User: The target is a BTB domain-containing protein from Deefgea, possibly just one domain of it, and the design is a 77-residue minibinder.

Target: MAEIKLKRTTWRGAILLEGTEPLMVKVSQASENQLELTSPNALPLDVVMRFYLDVLDASRKNHEYIPMKVKVAESVLVASAHVFRSKLKITQIDEKPLAMLKTALDALN

Starting design: NKEEEKEEEMKWLIRLLRSILKRLKKMEKEEDEEDEEEIKEMLEDFKILFRVLQKYGPPGPAKEILEESKKFLKKFQ

How does the design sit?

Reply: Every structure and verdict on binding here comes from computation, with no experiment behind it. Two binder helices lie across the target's strands and neighboring loops. On the first, W12, L16, S19 and I20 cover a patch that includes target M24, Y52 and Y65. On the second, E38, E41 and D45 form salt bridges with target R50, while I48, L49 and V52 gather around target P22.

User: What does the first step, I48M, do?

Reply: It is predicted to be neutral. Binder I48 rests against target P22, and the longer methionine keeps that contact while also reaching target L16. The extra reach brings no clear gain, so I48 stays.

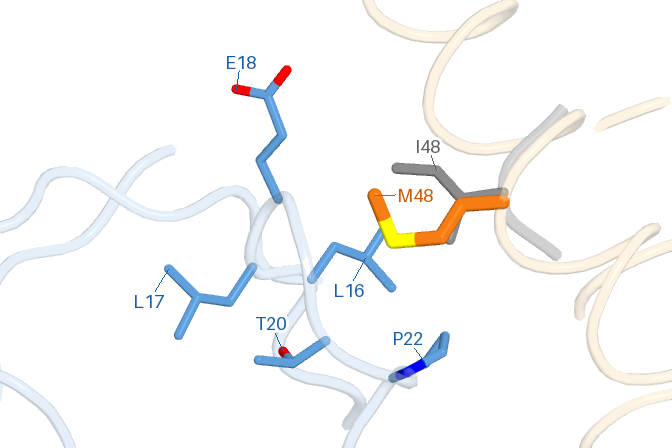
I48M beside target L16 and P22, with the old side chain gray, the new one orange and target residues blue. The close-ups each come from a single predicted structure, whose polar contacts are dashed; the discussion ignores those that don't recur across predictions.

User: What about D45T?

Reply: That is expected to hurt badly. Binder D45 lies against target L16, forms a salt bridge with R50 and hydrogen-bonds to Y52. With threonine, the binder cannot be placed reliably. Losing a carboxylate that serves both polar partners is the likely cause, and D45 is kept.

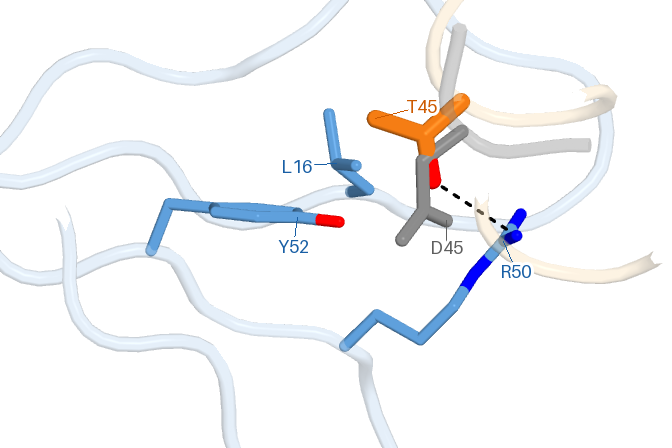
D45T with target L16, R50 and Y52.

User: And W12R, on the first helix?

Reply: It comes out ahead in the prediction and becomes the working design. The tryptophan touches target G13, A14, M24 and Y65 and hydrogen-bonds to D54. Arginine gives those up and lies against the target's own R12, despite their like charges. Elsewhere, binder R15 gains target H63, and binder V52 gains target E21. Removing the bulky ring may let the helices settle better, but the contacts do not clearly explain the gain.

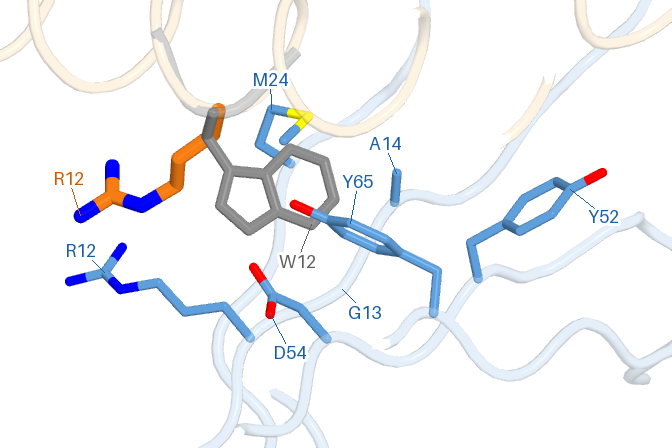
W12R among target R12, A14, M24, D54 and Y65.

User: How does R12H compare?

Reply: It is predicted to be deleterious. Histidine still touches target R12, adds M24 and hydrogen-bonds to D54. Those contacts look favorable and leave the loss unexplained. The binder keeps its arginine.

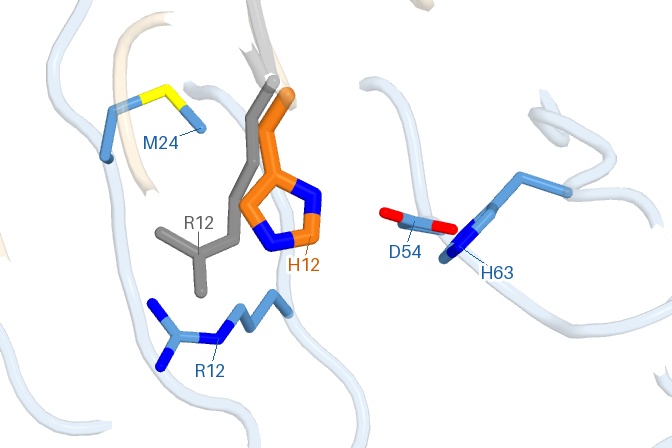
R12H near target R12, M24 and D54.

User: What happens with E44I?

Reply: This mutation is expected to help, and it joins the working design. Binder E44 has no lasting contact with the target, whereas isoleucine leans on target E18. Binder I48 also gains target L16 and E18, although binder Y56 fits less closely against target E21. Plausibly, the change removes a negative charge near E18 and offers a nonpolar surface to that glutamate's carbon chain.

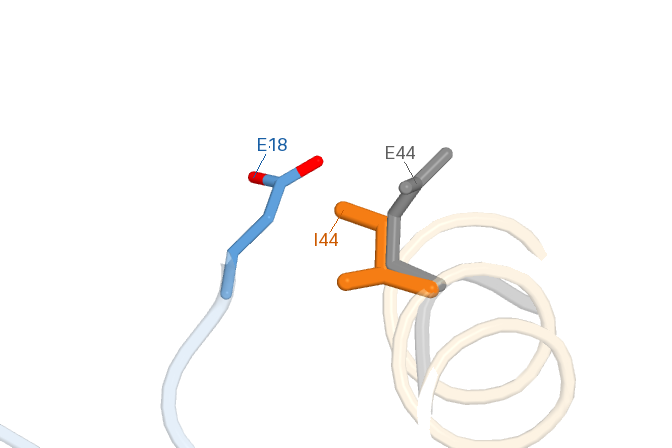
E44I next to target E18.

User: Next is E9K/L16F/I20V/Y56W. How does it fare?

Reply: It falls far behind in the prediction and is dropped. Binder K9 trades target M24 for a salt bridge with E21. F16 keeps target Y52 and Y65 and adds A14, but the shorter V20 only grazes Y52. W56 touches target E21 without the tyrosine's hydrogen bond. Binder I44 and I48 also lose target E18, and binder L49 loses target L16. No one mutation can be singled out.

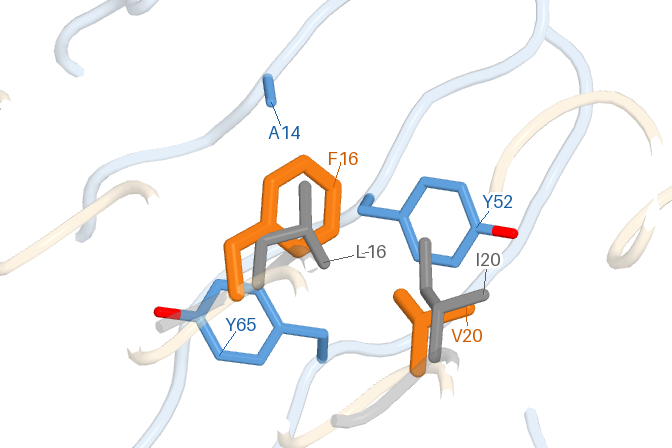
L16F and I20V with target A14, Y52 and Y65.

User: And R12K/L16H/E41V/D45S?

Reply: The set is predicted to be strongly deleterious, and no dependable binding arrangement emerges. It removes the acids that pair with target R50 and K69, puts a polar ring where leucine meets target Y52 and Y65, and shortens the side chain facing target R12. Given D45T, losing the aspartate may be enough, though this step cannot separate the causes. None is kept.

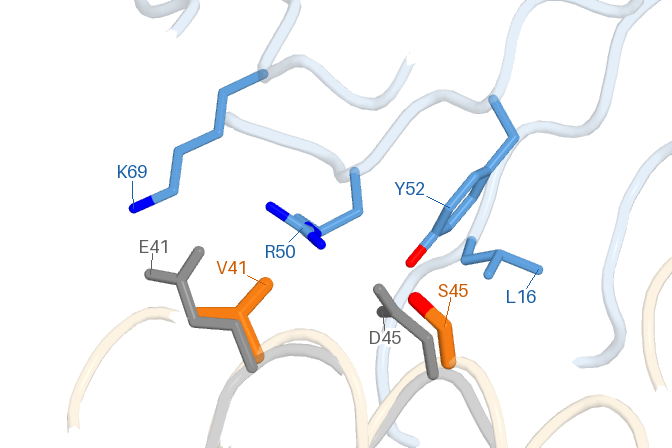
D45S and E41V, laid onto the earlier design's pose, with target L16, R50, Y52 and K69.

User: What does S19F do?

Reply: The prediction is essentially unchanged. Binder S19 touches target Y65, and phenylalanine spans both Y65 and Y52. There seems to be room for a ring, but no clear reward for it alone, so the working design keeps serine.

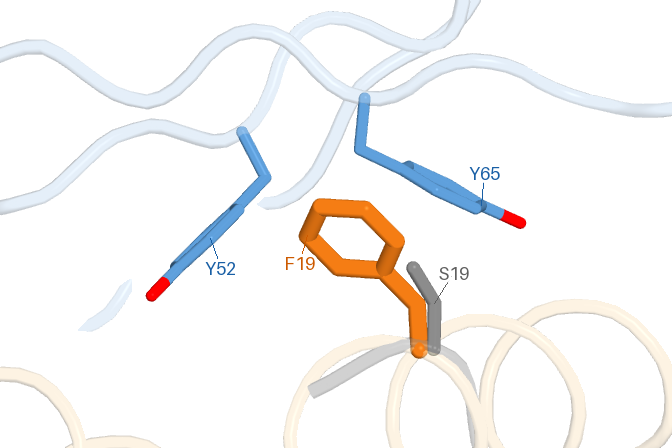
S19F against target Y52 and Y65.

User: And E9D?

Reply: It is predicted to be neutral too, and is not adopted. The shorter acid still touches target M24, and binder R12 now reaches M24 as well. Either length of acid appears to fit.

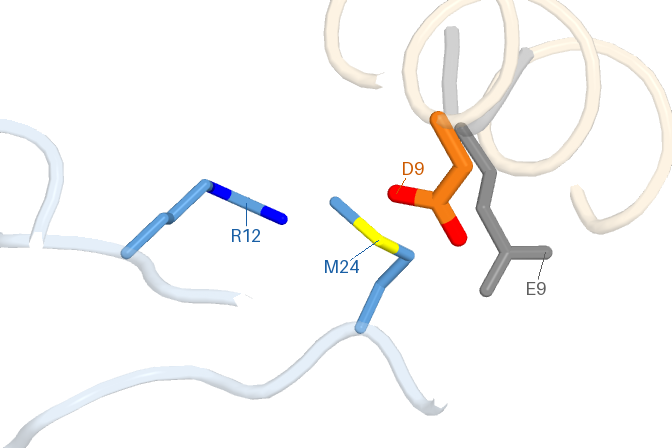
E9D near target R12 and M24.

User: What about R15V/I44G/I48L/Y56Q?

Reply: Together they are expected to hurt. Binder V15 loses target H63 and only brushes Y65, while G44 gives up target E18. L48 keeps target L16 but loses L17, E18 and P22, and Q56 no longer hydrogen-bonds to target E21. Binder R12 and L13 gain target M24, and binder R23 hydrogen-bonds to the backbone of target Y65, but these apparently cannot offset the scattered losses. The set is discarded.

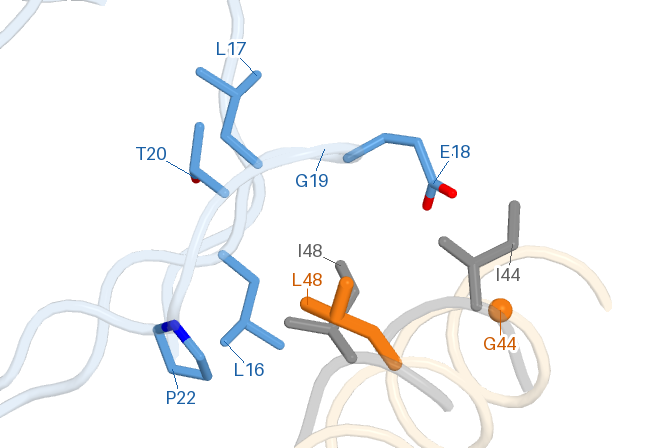
I48L and I44G beside target L16, L17, E18 and P22.

User: How does I44F do?

Reply: It comes out behind in the prediction, so I44 remains. Phenylalanine still touches target E18, but binder I48 loses its own contact with that residue. The larger ring may keep its neighbor from settling against the loop.

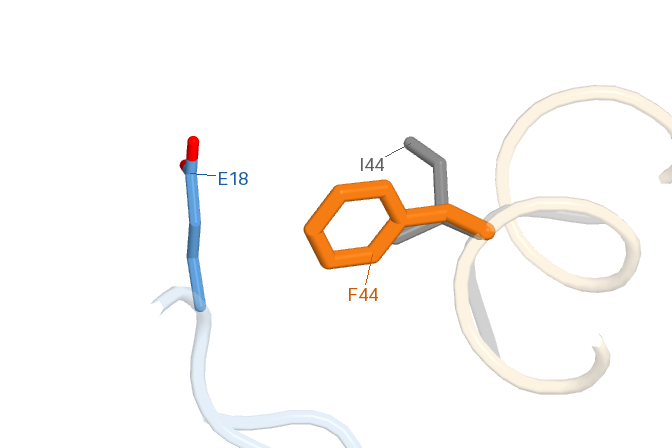
I44F next to target E18.

User: And L16Y?

Reply: A large loss is predicted, with the binder in a different position. Binder L16 normally nestles against target Y52 and Y65. The tyrosine instead lies along target T20, E21 and P22, hydrogen-bonding to the T20 backbone. This suggests the original site does not suit its bulk or hydroxyl. Leucine stays.

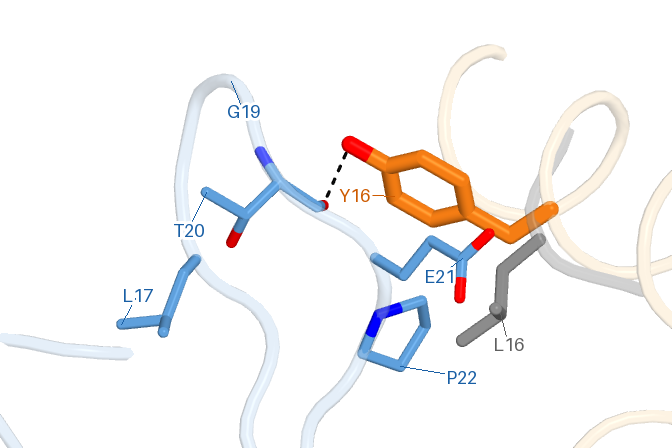
L16Y with target T20, E21 and P22, the old binder laid onto the new pose.

User: What comes of E9R/R12K/L49A/K55I?

Reply: They are expected to hurt severely, leaving no trustworthy placement, and are set aside. Binder E9 and R12 normally meet target M24 and R12, respectively. L49A trims a side chain touching target L16 and P22, and K55I removes a salt bridge to target E21. Both nonpolar contact and charge pairing probably suffer, but the blame cannot be divided.

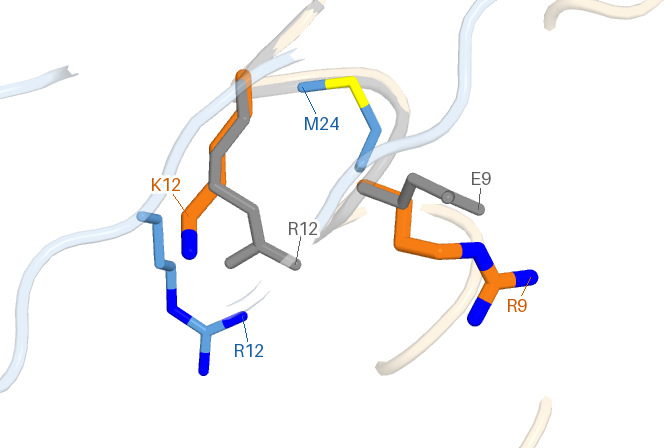
R12K and E9R, laid onto the earlier design's pose, with target R12 and M24.

User: What about S19P?

Reply: It lands far behind in the prediction and is not kept. Proline still touches target Y65. Binder R15 loses target H63, while binder R12 gains target M24 and binder L13 gains target P22. Since serine and phenylalanine both fit here, the likely problem is the backbone: proline lacks the amide hydrogen a helix needs and can bend it.

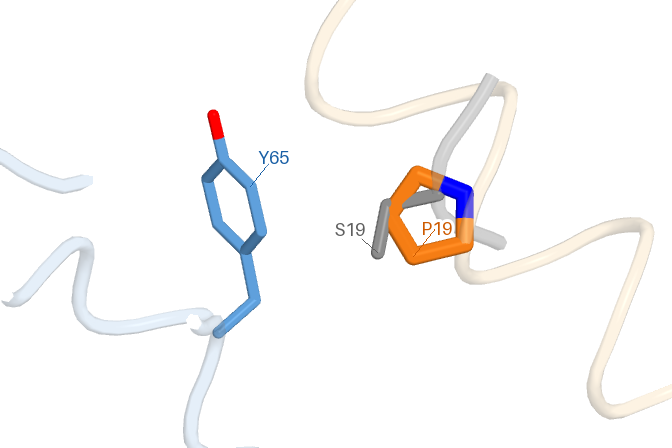
S19P beside target Y65.

User: And D45I?

Reply: It is predicted to be highly deleterious, so D45 stays. The binder shifts, and isoleucine ends up against target P22 and M24, away from L16, R50 and Y52. As with threonine, an uncharged, branched side chain seems unable to replace the aspartate's salt bridge and hydrogen bond.

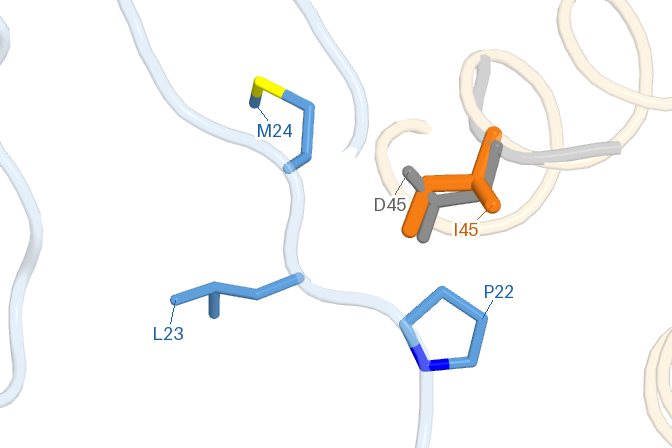
D45I with target P22 and M24, the old binder laid onto the new pose.

User: What does L16I do?

Reply: This is expected to hurt greatly. Isoleucine touches the same target Y52 and Y65, while binder R12 and L13 gain target M24, and L13 also gains P22. The contacts do not explain such a drop. Branching nearer the backbone may fit the tyrosines or the helix less well, and the working design retains leucine.

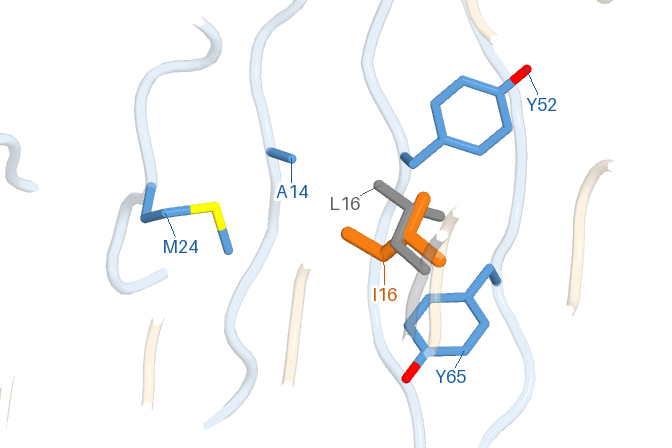
L16I among target A14, M24, Y52 and Y65.

User: How about E9D/S19F/F50I/V52L?

Reply: The combination is predicted to be beneficial and becomes the working design. Binder D9 keeps target M24, F19 spans target Y52 and Y65, and L52 meets target E21 and P22 as valine does. Position 50 makes no persistent target contact before or after. Binder R12 and L13 gain target M24, and L13 also gains P22, while binder E41 loses its salt bridge to target R50. E9D and S19F are each neutral alone, so the gain may come from the other mutations or from their combined effect.

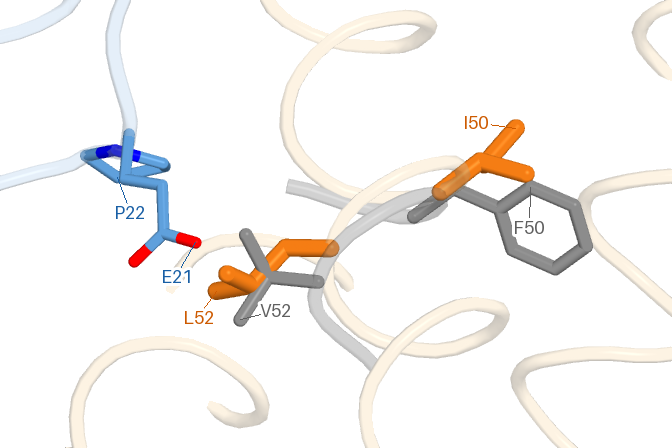
V52L and F50I, with target E21 and P22.

User: And L13N?

Reply: Little difference is predicted. Binder L13 touches target P22 and M24, and asparagine keeps only M24. That P22 contact appears dispensable, but the change offers no gain, so L13 stays.

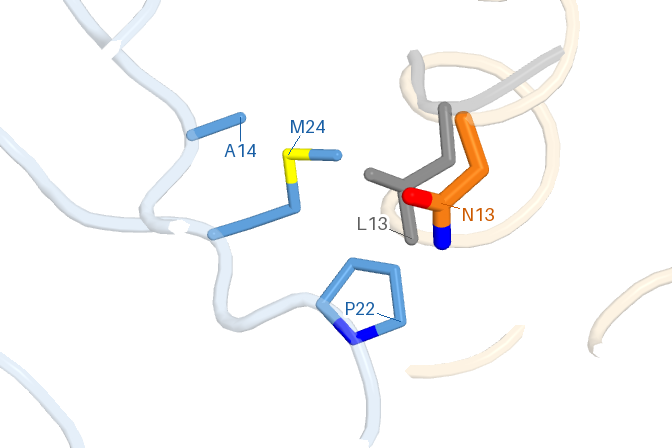
L13N near target A14, P22 and M24.

User: Which design is best overall?

Reply: The one carrying E9D/W12R/S19F/E44I/F50I/V52L. It comes out far ahead of the start in the prediction, with a confidently modelled interface.

Final design: NKEEEKEEDMKRLIRLLRFILKRLKKMEKEEDEEDEEEIKEMLIDFKILIRLLQKYGPPGPAKEILEESKKFLKKFQ

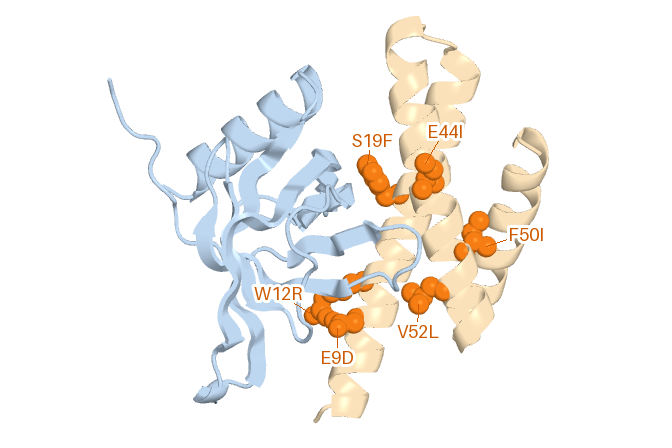
The whole final complex, with the target pale blue, the binder pale orange and side chains that differ from the start as orange spheres.

User: So what does this target want from a binder?

Reply: The predictions favor an aspartate at binder position 45, paired with target R50 and Y52, and a leucine at 16, against target Y52 and Y65. Every tested replacement of either fares far worse. Binder F19 and I20 extend the cover over those tyrosines, while E38 and E41 supply acids for target R50 and K69.

Along the target stretch from L16 to P22, the favored design presents medium-sized nonpolar side chains at 44, 48, 49 and 52, with K55 and Y56 as polar partners for target E21. Isoleucine at 44 is preferred to glutamate or phenylalanine. On the first helix, arginine at 12 is preferred to tryptophan or histidine for unclear reasons, and R15 pairs with target D54 in the final model.

Positions 9, 13, 19 and 48 tolerate some change. The predictions argue against removing the charge at 45, reshaping the leucine at 16 or putting proline into the first helix, and they show that extra contacts alone need not improve a design.